# A minibinder on the helical face of a transglutaminase-like protein

The surface we are looking at is mostly helical, a strip of aromatic and aliphatic side chains with positive charges along its edge. It belongs to a transglutaminase-like domain-containing protein from the Patescibacteria group, and a 74-residue minibinder lies across it. All structures and outcomes here are a model's predictions, plausible but untested by experiment.

Target sequence: MISEAVETFVQIRNIPYQLGVKGVPDEILKTGRGNCTSKHLLLGRWLGEMGYKNVAIGSVQFDWEQLPIPVKYLKLLGPDTMDQHSFLLIDGYPVDATWDSGMKRYGFPVFDWDGVGATGIGVKPVGEIQTYELNYLLARVYAGGYIDIMRKIIRGPKKTPFNDAVNAWLGRNL

Starting binder: MAKKRKSLEEFLEEFAKEVRELLEELRRKRREAGSSDGSKERRIERELKKKREEDFLKSFDILYEIFLEELKRQ

Each candidate is compared with the parent sequence, the best design up to that point. Residues numbered above 100 are the target's, and lower numbers are the binder's unless I say otherwise.

## The first helix and the target's nonpolar strip

We begin with Leu8→Ile, where the leucine only grazes Tyr136. The score is essentially unchanged, and we keep the parent sequence. Isoleucine makes the same glancing contact, so this peripheral site seems indifferent to the swap.

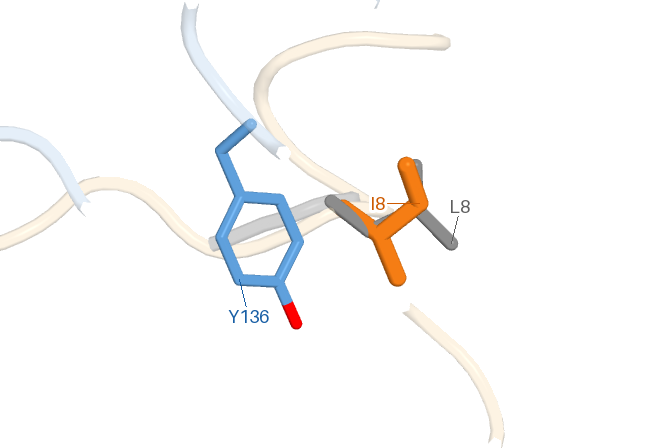
Leu8→Ile beside Tyr136, with the old side chain gray, the new one orange and target residues blue. Each close-up shows one of several predicted models, with close polar atoms joined by dashes; the description keeps to bonds found in a majority of the models.

Next comes Leu22→Phe. This leucine nestles among Ile147, Met150, Arg151 and Ile154. The candidate is far inferior by the score, and the model cannot place it reliably. A rigid ring is probably too bulky for a site that leucine already fills.

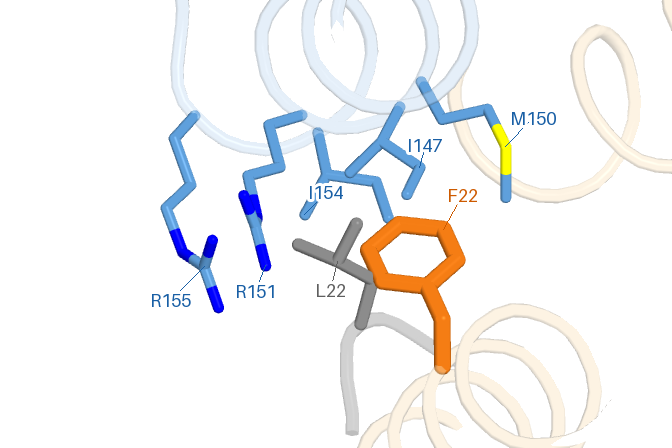
Leu22→Phe with Ile147, Met150, Arg151, Ile154 and Arg155.

One turn along, Leu26→Tyr replaces a side chain resting on Ile154. We expect a weaker binder. Tyrosine still reaches Ile154, but Leu22 loses it, and Lys40 and Arg43 leave Ile153. Despite new contacts elsewhere, the larger ring seems to unsettle this end of the interface.

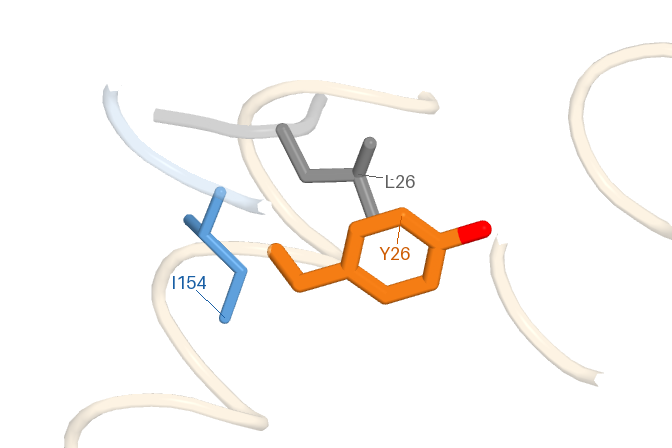
Leu26→Tyr near Ile154, with the old binder laid onto the new pose.

Leu23→Ile alters a contact with Met150. The two designs score about level, so leucine stays. Isoleucine only brushes the methionine, suggesting that close packing here is not essential.

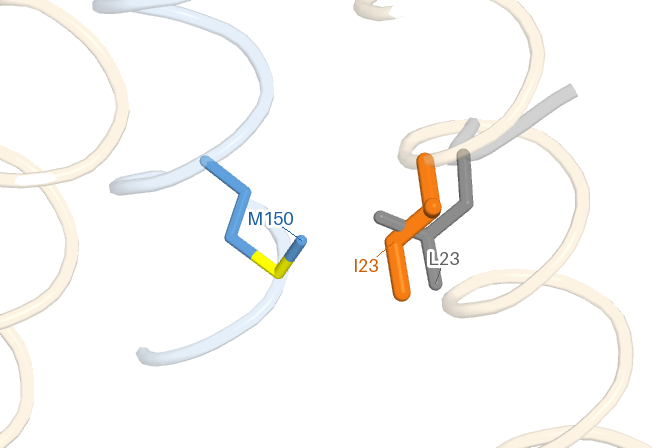
Leu23→Ile beside Met150.

Now we pair Leu23→Gln, at that same Met150 contact, with Leu48→Val, where the second helix meets Tyr146, Ile149 and Met150. The result is inferior by the score and has no dependable pose. One change adds polarity and the other shortens a side chain. Either could loosen the packing around Met150, and we cannot separate them.

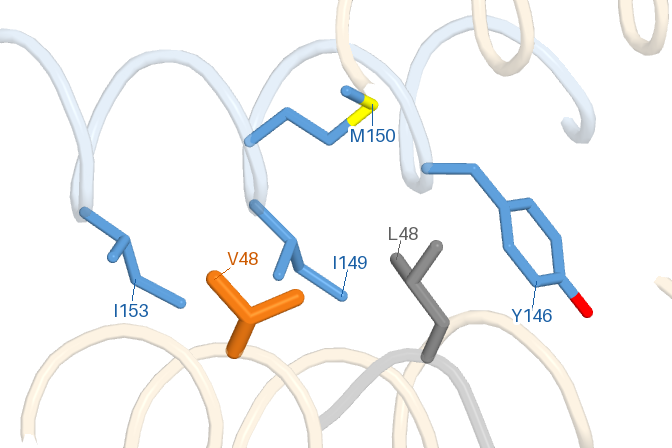
Leu48→Val with Tyr146, Ile149, Met150 and Ile153, the variant laid onto the earlier design's pose.

## The first helix and the target's arginines

Glu25→Lys reverses the charge of a residue that lies against Ile154 and forms a salt bridge with Arg155. This candidate is expected to be a much weaker binder. Its placement is uncertain, but the likely cause is that attraction to the arginine becomes repulsion.

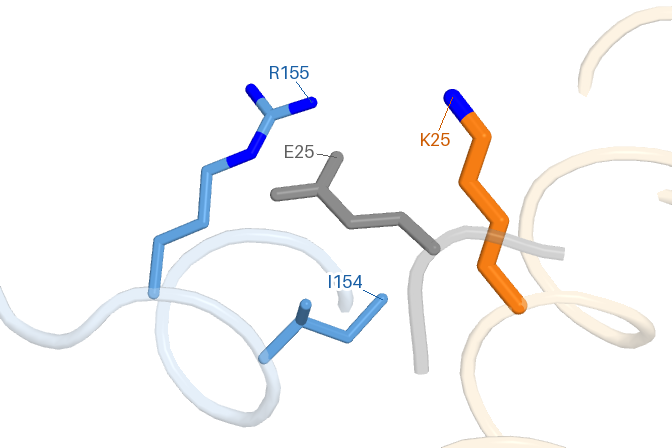
Glu25→Lys with Ile154 and Arg155.

Glu18→Ala trims a similar residue, which touches Ile147 and pairs with Arg151. By the score, it is inferior. Alanine keeps the Ile147 contact but cannot make the salt bridge, and Arg52 and Asp55 lose their hydrogen bonds to Tyr146. The missing charge is a plausible cause.

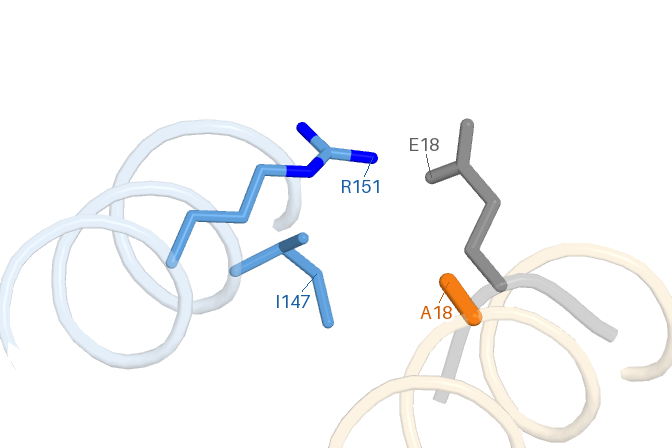
Glu18→Ala with Ile147 and Arg151.

Glu18→Tyr puts a ring at that same site between Ile147 and Arg151. Here the prediction is a far weaker binder, with no trustworthy pose. Both replacements remove the carboxylate, and tyrosine may add crowding to that loss.

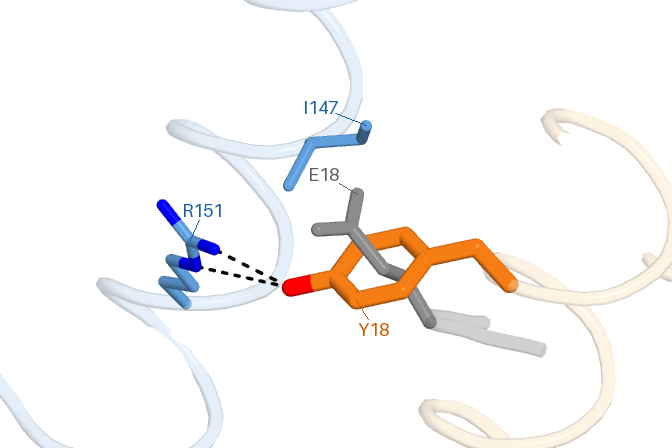
Glu18→Tyr with Ile147 and Arg151.

## The start of the binder and its central loop

Phe15→Gln exchanges a ring lying on Ala143 and Ile147 for a polar amide. The candidate is far superior by the score and becomes the parent sequence. Glutamine keeps only the Ala143 contact, and the binder shifts. Ile44 gains Met150 and Lys51 hydrogen-bonds to the backbone of Tyr142, while Leu22 loses Met150 and Ile154. The benefit may come from this repositioning, since the local contacts do not explain it.

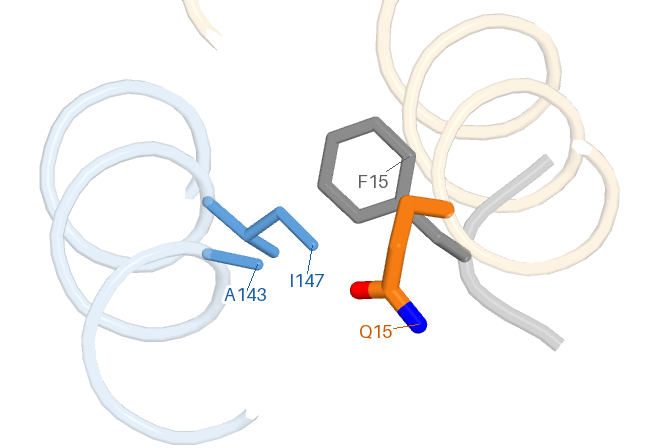
Phe15→Gln with Ala143 and Ile147.

Two loop changes follow together, Lys6→Glu and Leu57→Glu. In the current pose, Lys6 leans on Tyr136, and Leu57 on Leu138 and Tyr142. The pair is expected to give a stronger binder, and both changes carry forward. Glu6 hydrogen-bonds to Tyr136, while Glu57 keeps Tyr142 and forms a salt bridge with the target's Arg45. Leu22 and Leu23 also settle on Met150 as Ile44 leaves it. Added negative charge plausibly suits this arginine-bearing surface, though neither change can take the credit alone.

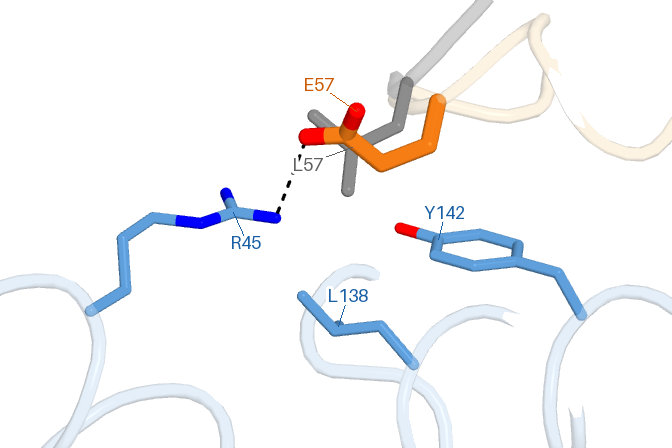
Leu57→Glu with the target's Arg45, Leu138 and Tyr142.

Arg5→Gln replaces a residue that forms a salt bridge with Glu133. The score hardly moves, and arginine stays. Glutamine hydrogen-bonds to the side chain and backbone of Glu133 and touches Tyr132 and Tyr136, apparently an even trade for the ion pair.

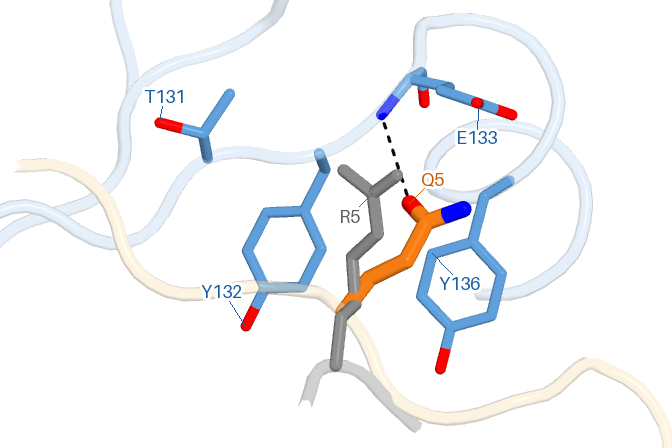
Arg5→Gln with Thr131, Tyr132, Glu133 and Tyr136.

## The second helix

With Glu47→Arg, we reverse a charge that rests against Ile153. A much weaker binder is expected. Arginine still touches Ile153, but the pose shifts, breaking the hydrogen bonds from Lys51 to Tyr142 and from Phe56 to the target's Asp26. A new salt bridge from Lys58 to that aspartate does not compensate.

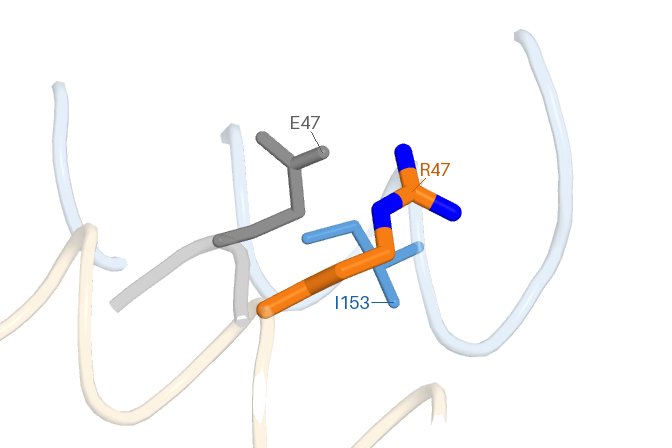
Glu47→Arg beside Ile153, with the old binder laid onto the new pose.

Glu47→Phe offers the same Ile153 site a hydrophobic partner. This is far inferior by the score. The ring goes to Tyr146 and Ile149 instead, Leu22 and Leu23 lose Met150, and Glu25 loses Ile154. Both replacements are bulkier than glutamate and remove a negative charge near the basic end of the target's helix. Either feature might matter, although Glu47 shows no salt bridge.

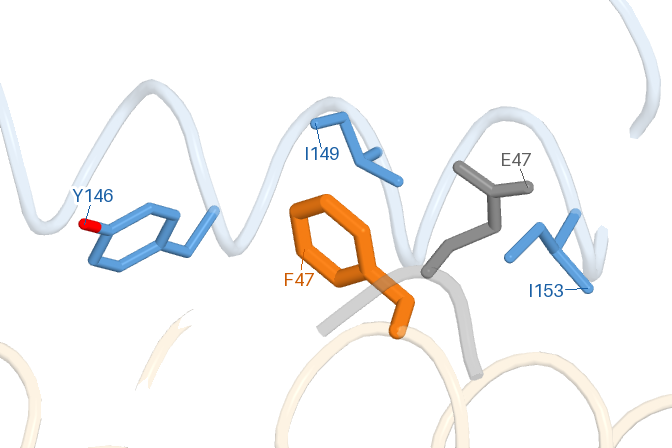
Glu47→Phe with Tyr146, Ile149 and Ile153.

Leu48→Phe comes together with Leu63→Phe in the third helix. Leu48 sits on Tyr146, Ile149 and Met150, and Leu63 on Ala143 and Tyr146. The candidate is expected to be a far weaker binder, and the model finds no convincing arrangement for it. The rings may overcrowd Tyr146, but we cannot assign that to either one.

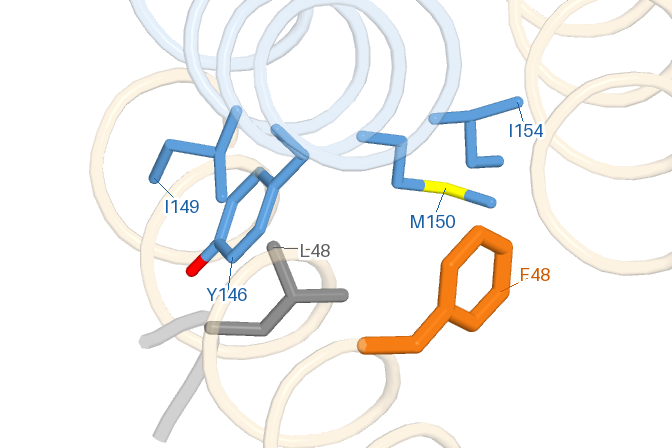
Leu48→Phe with Tyr146, Ile149, Met150 and Ile154, the variant laid onto the earlier design's pose.

## Around Tyr146

Gln15→Phe returns the original ring to a position where glutamine now only skims Ile147. It is superior by the score and gives us a new parent sequence. Phenylalanine covers Ala143, Tyr146 and Ile147, while Leu22 gains Ile147 and Leu63 gains Tyr142. So the preference at position 15 has reversed. The loop glutamates have arrived in between, and they may support a pose in which the ring fits better.

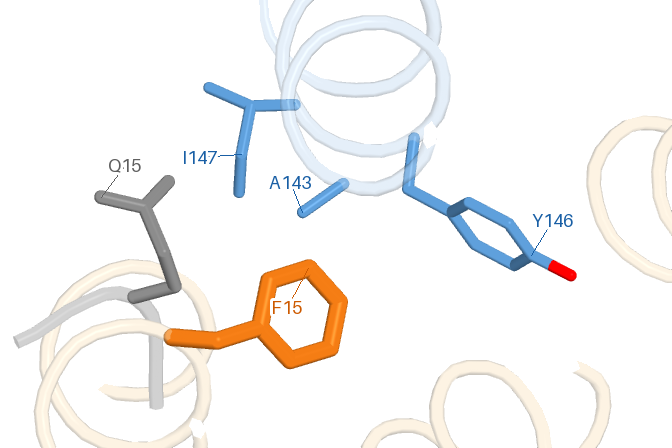
Gln15→Phe with Ala143, Tyr146 and Ile147.

Arg52→Ala shortens a residue that has only slight contact with Tyr146. The score rates it far inferior. Alanine's backbone hydrogen-bonds to Tyr146, but Leu22 loses Ile147 and Phe56 loses its hold on the target's Asp26. Arginine may help organize the neighbouring loop, a role its own contacts with the target would not reveal.

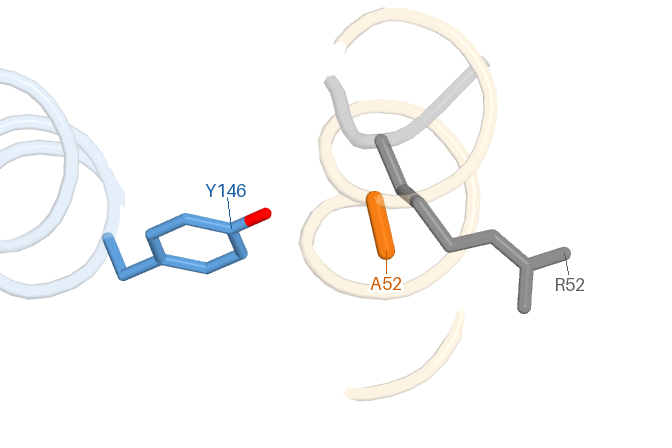
Arg52→Ala beside Tyr146.

## What this surface asks for

The best design is the one with Phe15 restored. It differs from the start only by Lys6→Glu and Leu57→Glu, yet it is far superior by the score, and its interface is predicted with confidence.

Final binder: MAKKRESLEEFLEEFAKEVRELLEELRRKRREAGSSDGSKERRIERELKKKREEDFEKSFDILYEIFLEELKRQ

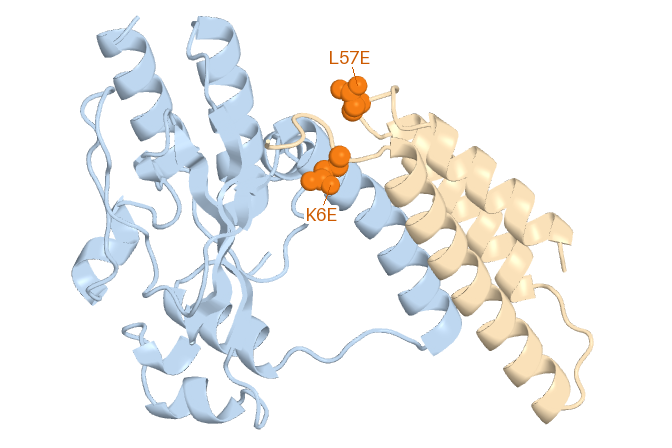
The final complex, with the target pale blue, the binder pale orange and the side chains that differ from the start as orange spheres.

The predictions favor well-fitted nonpolar side chains over the target's Ala143, Tyr146, Ile147, Ile149, Met150, Ile153 and Ile154. Leucines at binder positions 22, 26 and 48 supply much of this cover, alongside Ile44 and Leu63. Phenylalanine suits position 15 once the loop glutamates are present, while positions 5, 8 and 23 each tolerate the single change tried there.

Around that core, the predictions favor acidic residues: Glu18 facing Arg151, Glu25 facing Arg155, and Glu47 beside Ile153. They also favor glutamates at 6 and 57 as a pair, although in the final model these simply rest on Tyr136 and Tyr142, without the earlier hydrogen bond and salt bridge.

They argue against aromatic rings in place of the core leucines, against removing or reversing the negative charges at 18, 25 and 47, and against trimming Arg52, however little it seems to touch the target.